The target is a bacterial zinc transporter, or possibly one domain of it: MNHHHHHEDTHIEDHDSLSEKEKLGKLFQYWIKHNEDHVKTYLEWSKKADIEGLKDVISILEEASELTMSINKLFKEAKKRLL

The starting design is an 86-residue minibinder: SNVSPAERRRIVGEALTILREMRPRSREVSDEVFDRFERGLEGIAASGRPTQDNKDTVRETRVKLASDDSLAEPRPRLRALVRAAL

Computed backbone of the complex, before any changes:
């Protein structure tokens, strides 16, 4: 392969062409995955709260989980609008 | 919840009706989530005492419905029924 047409152009384009739009898309994807992990953790601890008979804590953790999933809805919407 | 098995079956029946009406309206929630939720509810209704696995499945799938605004209207009633059945 000719080193100047692909390597230099790709190298230069990669260094200069990554836009804030592309960075933001990657952040939305990252935040969605992390929020899904948070919800998993909240629900694991709601099970422990159930074992301890802490009914109000169960409800709070379930509500936090629902709110976190609603945040992910907004991030998915934002990611769609980047296209 | 300390509801009788017969009352639990009735509550689950209503929850299943709501869930089945929500499914065709969904834009963001996968068929897999609905399938798991339905199976979890059916498991709760079928036994005299719900298993921990069925409870965990129902709790997990119900909260995922919050990712879809097209499902917002029926969610409070569904939440109340699920809490009463578990």
């Amino acid at each position: 392969m000719n080193h100047h047409h692909h390597h230099e152009d790709t190298h230069i384009e990669d260094h200069d062409s990554l836009s804030e739009k592309e960075k933001l898309g990657k952040l939305f994807q990252y935040w969605i995955k992390h929020n899904e992990d948070h919800v998993k953790t909240y629900l694991e601890w709601s099970k422990k709260a159930d074992i301890e008979g802490l009914k109000d804590v169960i409800s709070i953790l379930e509500e936090a989980s629902e709110l976190t999933m609603s945040i992910n809805k907004l991030f998915k919407e934002a990611k769609k609008r980047l296209l | 919840s300390n509801v009788s098995p017969a009352e639990r079956r009735r509550i689950v029946g209503e929850a299943l009706t709501i869930l089945r009406e929500m499914r065709p309206r969904s834009r963001e929630v996968s068929d897999e989530v609905f399938d798991r939720f339905e199976r979890g509810l059916e498991g709760i209704a079928a036994s005299g005492r719900p298993t921990q696995d069925n409870k965990d499945t129902v709790r997990e799938t119900r909260v995922k419905l919050a990712s879809d605004d097209s499902l917002a209207e029926p969610r409070p009633r569904l939440r109340a029924l699920v809490r009463a059945a578990l």

The site is a helical surface on the target. Its hydrophobic residues include V39, L43 and M69, and around them lie acidic residues such as D50, E62 and E66 and lysines such as K47 and K73. The binder meets this surface mainly with its third helix, assisted by its fourth. All structures here are computed, and each effect on binding is a judgment from a modelled interface, not a measurement. Each design is made from the best one so far, the incumbent, and compared with it.

## Design 1: positions 62 and 66

Two mutations enter the third helix together, R to A at position 62 and A to Q at position 66. The binder's R62 forms salt bridges with the target's E62 and E66. Its A66 rests against target E66 and makes a backbone hydrogen bond to target S70.

This variant is dropped, as it is predicted to bind far worse. No reliable bound structure emerges. Losing a positive charge beside the glutamates could be responsible, as could crowding by glutamine, and the effects cannot be separated.

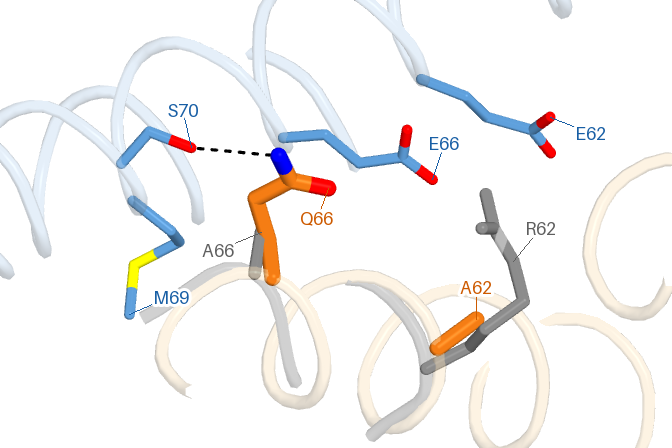
R to A at position 62 and A to Q at position 66 near target E62, E66, M69 and S70, with old side chains gray, new ones orange and target residues blue. These views use one predicted model apiece and draw its polar contacts as dashes; the text counts only contacts that most of the models share.

## Design 2: position 59

The mutation is R to F at position 59, where the binder's arginine pairs with the target's D50 and E62.

The prediction is much weaker binding, with no dependable placement of the binder. Phenylalanine keeps the bulk but has neither charge nor hydrogen bond donors, so it probably leaves those carboxylates unsatisfied.

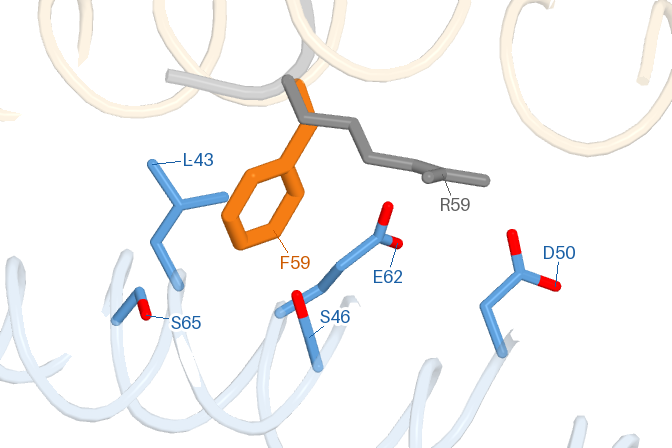
R to F at position 59, with target L43, S46, D50, E62 and S65.

## Design 3: position 79

In the fourth helix, the mutation is R to E at position 79. This arginine forms a salt bridge with target E66.

With glutamate here, predicted binding weakens sharply, and the complex becomes uncertain. Reversing the charge likely turns an attraction into a repulsion.

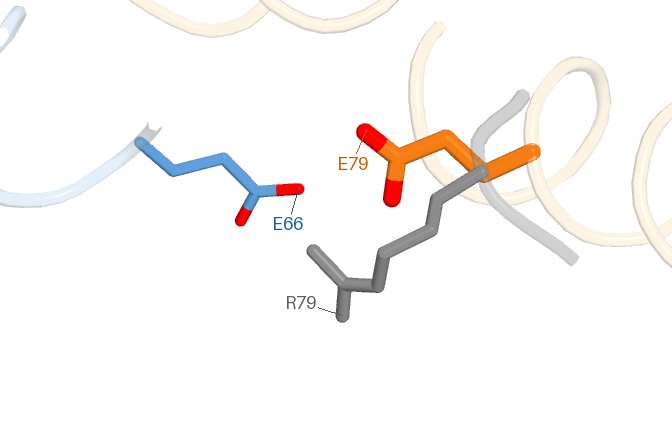
R to E at position 79, with target E66.

## Design 4: position 63

The mutation is V to A at position 63. The valine, on the third helix, sits against the target's L43, S65 and E66.

The change greatly weakens computed binding and leaves no trustworthy structure. Alanine favors helices, but it lacks valine's branches and may leave a hollow in the middle of the interface.

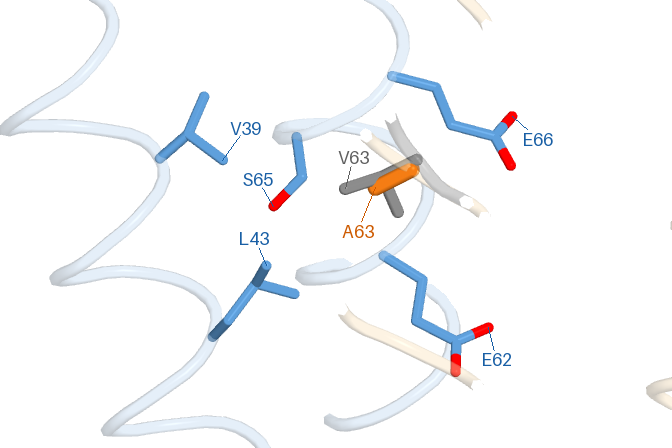
V to A at position 63, with target V39, L43, E62, S65 and E66.

## Design 5: position 62

The mutation is R to V at position 62, replacing the binder arginine that pairs with target E62 and E66.

This variant is expected to bind far less tightly than the incumbent, and its placement is unresolved. Position 62 is thus sensitive by itself, presumably because a short, neutral side chain cannot engage the glutamates.

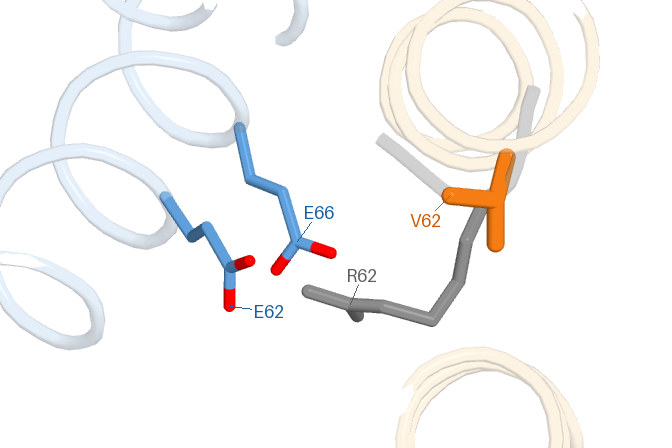
R to V at position 62, with target E62 and E66.

## Design 6: position 60

The mutation is E to R at position 60, where the third helix lays a glutamate against target L43.

The variant is predicted to bind better and becomes the incumbent. R60 still lies against L43, while the binder's D56 loses its salt bridge to target K47, so the contacts do not explain the gain. One possibility is that a negative charge is unwelcome beside the leucine and the target's nearby E44.

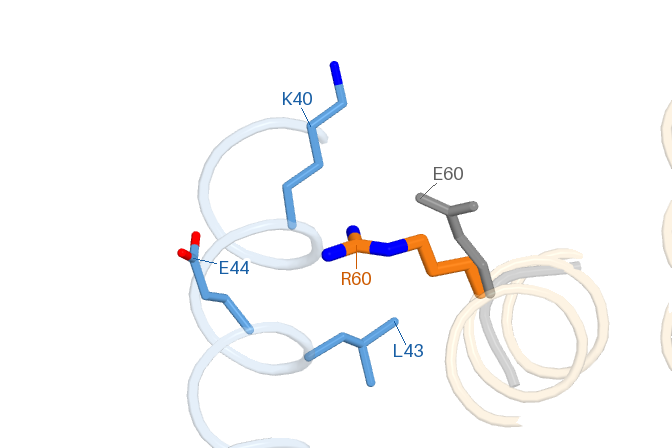
E to R at position 60, with target K40, L43 and E44.

## Design 7: position 52

The mutation is Q to M at position 52. This third-helix glutamine only grazes the target's K47 and D50.

The computed result is much poorer binding, without a credible complex. Such light contact does not account for so large a loss, although a polar amide may suit these charged neighbors better than methionine does.

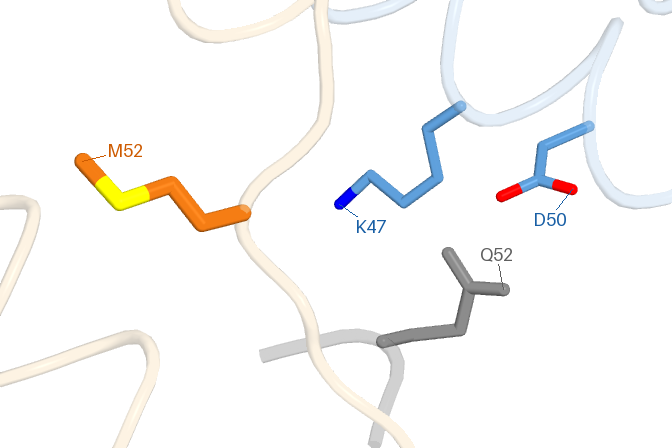
Q to M at position 52, laid onto the earlier design's pose, with target K47 and D50.

## Design 8: position 66

The mutation is A to H at position 66. In the incumbent, this alanine rests against target E66.

With histidine, predicted binding weakens. H66 keeps that contact and adds a backbone hydrogen bond to target S70. However, the binder's K64 loses contact with target M69, and its R75 loses a salt bridge to target E66. The larger ring may shift the binder enough to cost more than it gains.

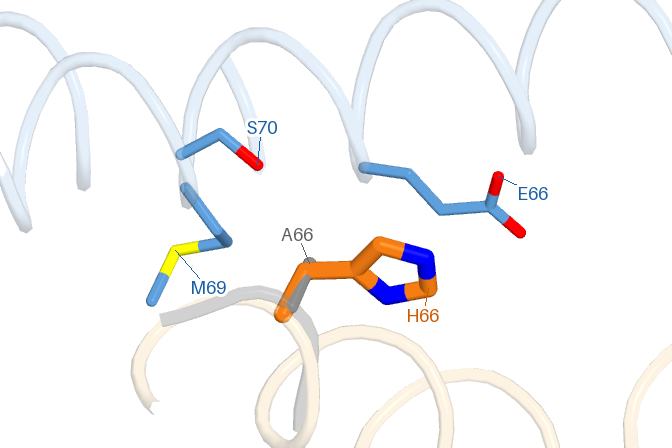
A to H at position 66, with target E66, M69 and S70.

## Design 9: position 62

The mutation is R to N at position 62, where the binder's arginine still bridges target E62 and E66.

Asparagine severely weakens modelled binding, and no convincing arrangement is found. Taken with the valine result, this suggests that polarity is not enough, and that the position needs arginine's charge, its reach or both.

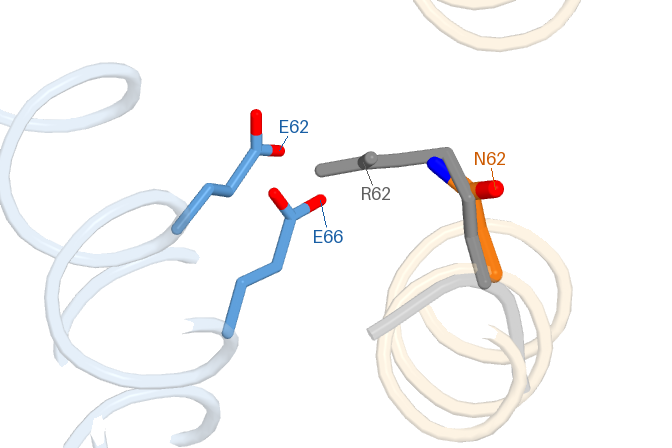
R to N at position 62, with target E62 and E66.

## Design 10: position 55

The mutation is K to H at position 55, a third-helix lysine that forms a salt bridge with target D50.

This variant is expected to bind much less tightly than the incumbent. Its bound structure is uncertain. Histidine is shorter and mostly uncharged at neutral pH, which probably makes it a poor partner for the aspartate.

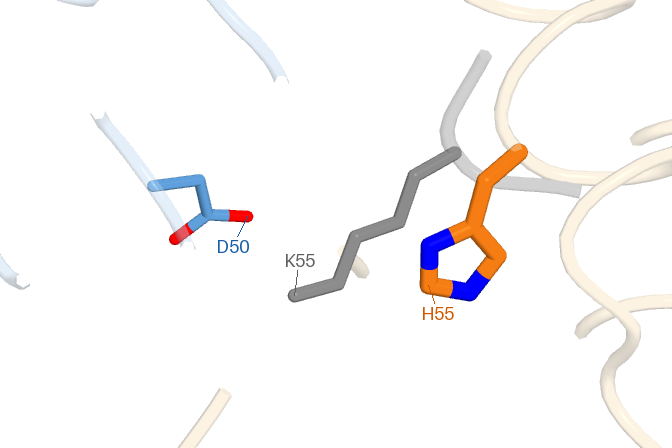
K to H at position 55, with target D50.

## Design 11: position 56

The mutation is D to Y at position 56. Since design 6, this third-helix aspartate makes only marginal contact with target K47.

The variant is kept as the new incumbent, with better predicted binding. Y56 lies across the target's L43, E44 and K47. The binder's R60 gains contact with target K40, and its R83 trades a hydrogen bond to target S59 for a salt bridge to target E62. The likely benefit is that a broad ring covers the leucine and the hydrocarbon stems of its charged neighbors.

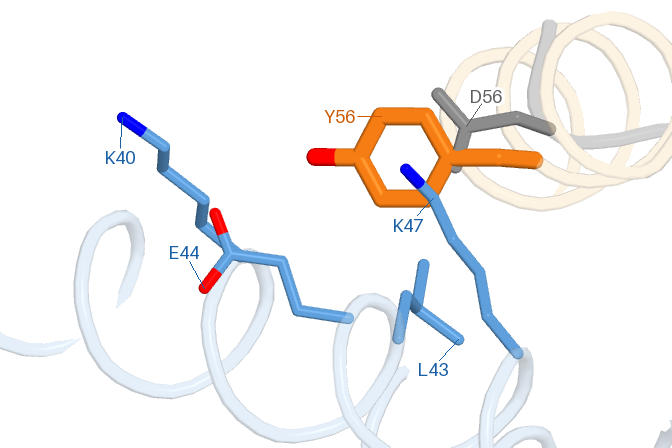
D to Y at position 56, with target K40, L43, E44 and K47.

## Design 12: position 67

The mutation is S to G at position 67, where a serine at the end of the third helix touches target M69.

The prediction is better binding, so this design takes over as incumbent. G67 merely brushes target M69 and K73. The binder's V63 gains contact with target E62, while its R83 loses the salt bridge to that residue. These changes offer no clear explanation, though the helix may settle slightly differently.

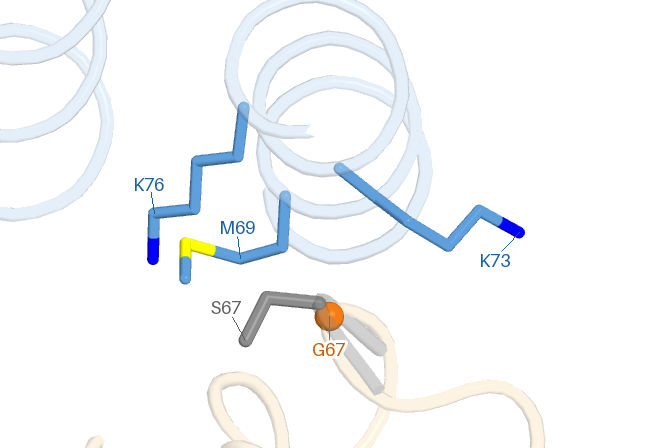
S to G at position 67, with target M69, K73 and K76.

## Design 13: position 64

The mutation is K to R at position 64, a third-helix lysine lying against target M69.

With arginine, predicted binding holds about steady, and the incumbent stays. R64 makes the same contact, which suggests that either long hydrocarbon stem serves against the methionine.

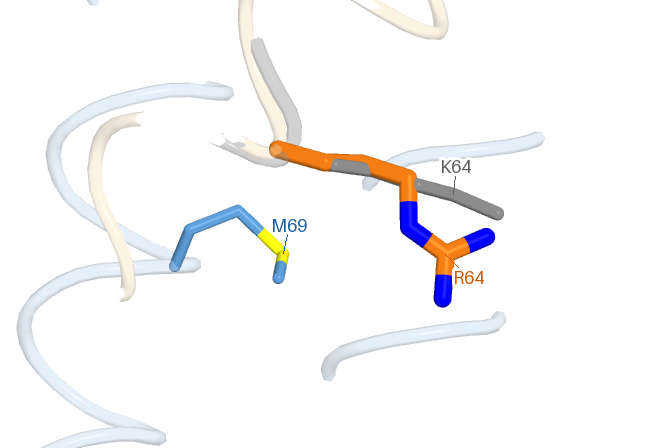
K to R at position 64, with target M69.

## Design 14: position 56

The mutation is Y to K at position 56, replacing the binder's ring over target L43, E44 and K47.

Lysine weakens computed binding drastically, leaving no reliable complex. It lacks tyrosine's flat surface and may also repel target K47, a problem the original aspartate would not have.

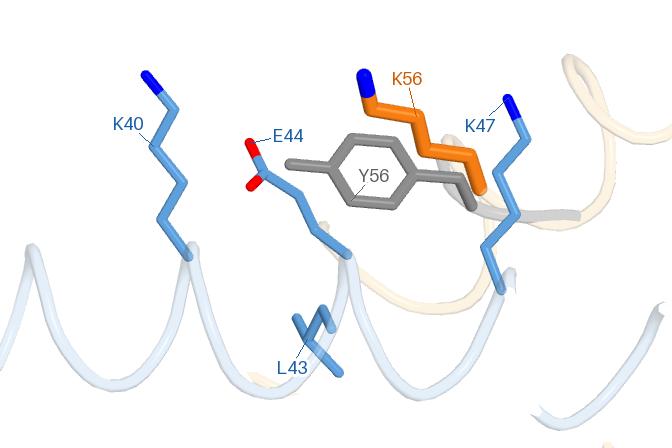
Y to K at position 56, with target K40, L43, E44 and K47.

## Design 15: position 59

The mutation is R to L at position 59. The binder's arginine now forms salt bridges with target D50 and E62 and also lies against target I58 and E62.

This variant is expected to bind far less tightly than the incumbent, and it cannot be placed with confidence. Like phenylalanine, leucine offers hydrophobic surface but no charge, so the salt bridges appear to be what matters here.

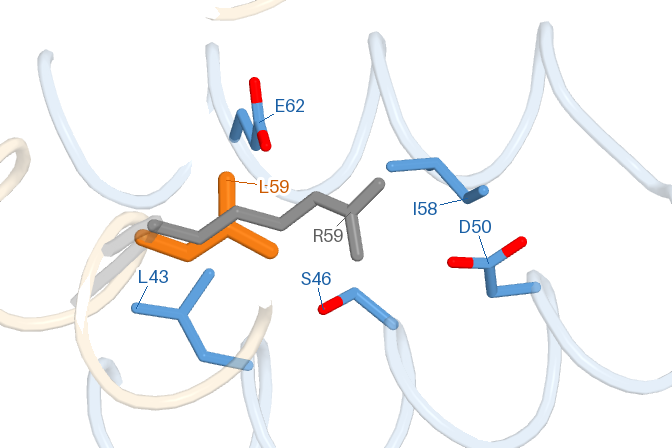
R to L at position 59, laid onto the earlier design's pose, with target L43, S46, D50, I58 and E62.

## Design 16: positions 60 and 67

The mutations are R to Y at position 60 and G to E at position 67. The binder's R60 lies against target K40 and L43, and its G67 has only faint contact with target M69 and K73.

The variant is predicted to bind better and replaces the incumbent. Y60 spreads over the target's V39, K40, L43 and M69. E67 touches target M69 and N72 and forms a salt bridge with K76, although it approaches the like-charged E36. The binder's K64 does the converse, pairing with E36 while nearing K76. Binder R59 gains target L43 and loses I58, and binder V63 loses target E62.

Wider hydrophobic coverage and the new charge pairs may both help, but neither mutation can be credited alone.

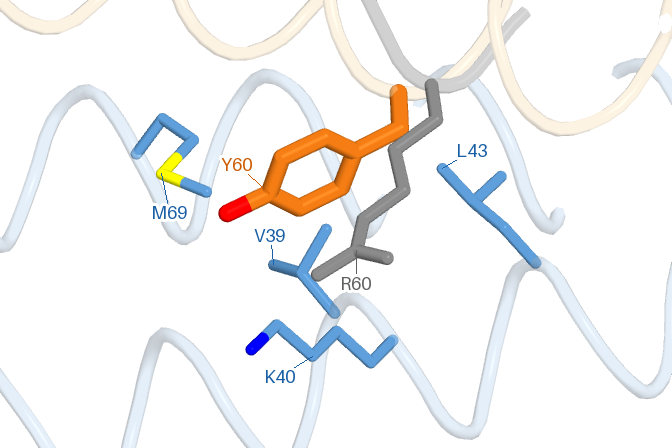
R to Y at position 60, with target V39, K40, L43 and M69.

## What the target favors

The best design overall is design 16: SNVSPAERRRIVGEALTILREMRPRSREVSDEVFDRFERGLEGIAASGRPTQDNKYTVRYTRVKLAEDDSLAEPRPRLRALVRAAL

It differs from the start by D to Y at position 56, E to Y at position 60 and S to E at position 67. Its modelled interface is confident, and it is predicted to bind far better than the starting design.

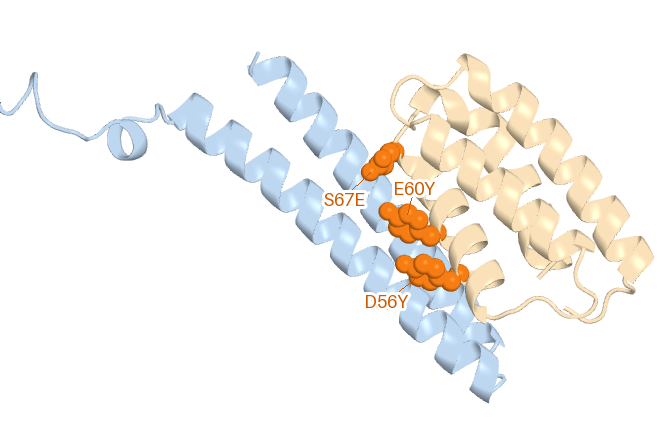
The final complex, with the target pale blue, the binder pale orange and the side chains that differ from the start as orange spheres.

The predictions favor long, positive side chains facing the target's acidic residues: K55 at D50, R59 at D50 and E62, and R62 at E66. Over the hydrophobic patch around target L43, they favor tyrosine at binder position 56, with valine nearby at 63. Tyrosine at 60 and glutamate at 67 are supported only as a pair. Binder position 64 accepts lysine or arginine in the setting tested, and position 66 does better with alanine than with histidine.

The predictions argue against neutral replacements at binder positions 55, 59 and 62, and against shrinking V63. They also disfavor methionine at 52, lysine at 56 and glutamate at 79, even though R79 is not among the final contacts.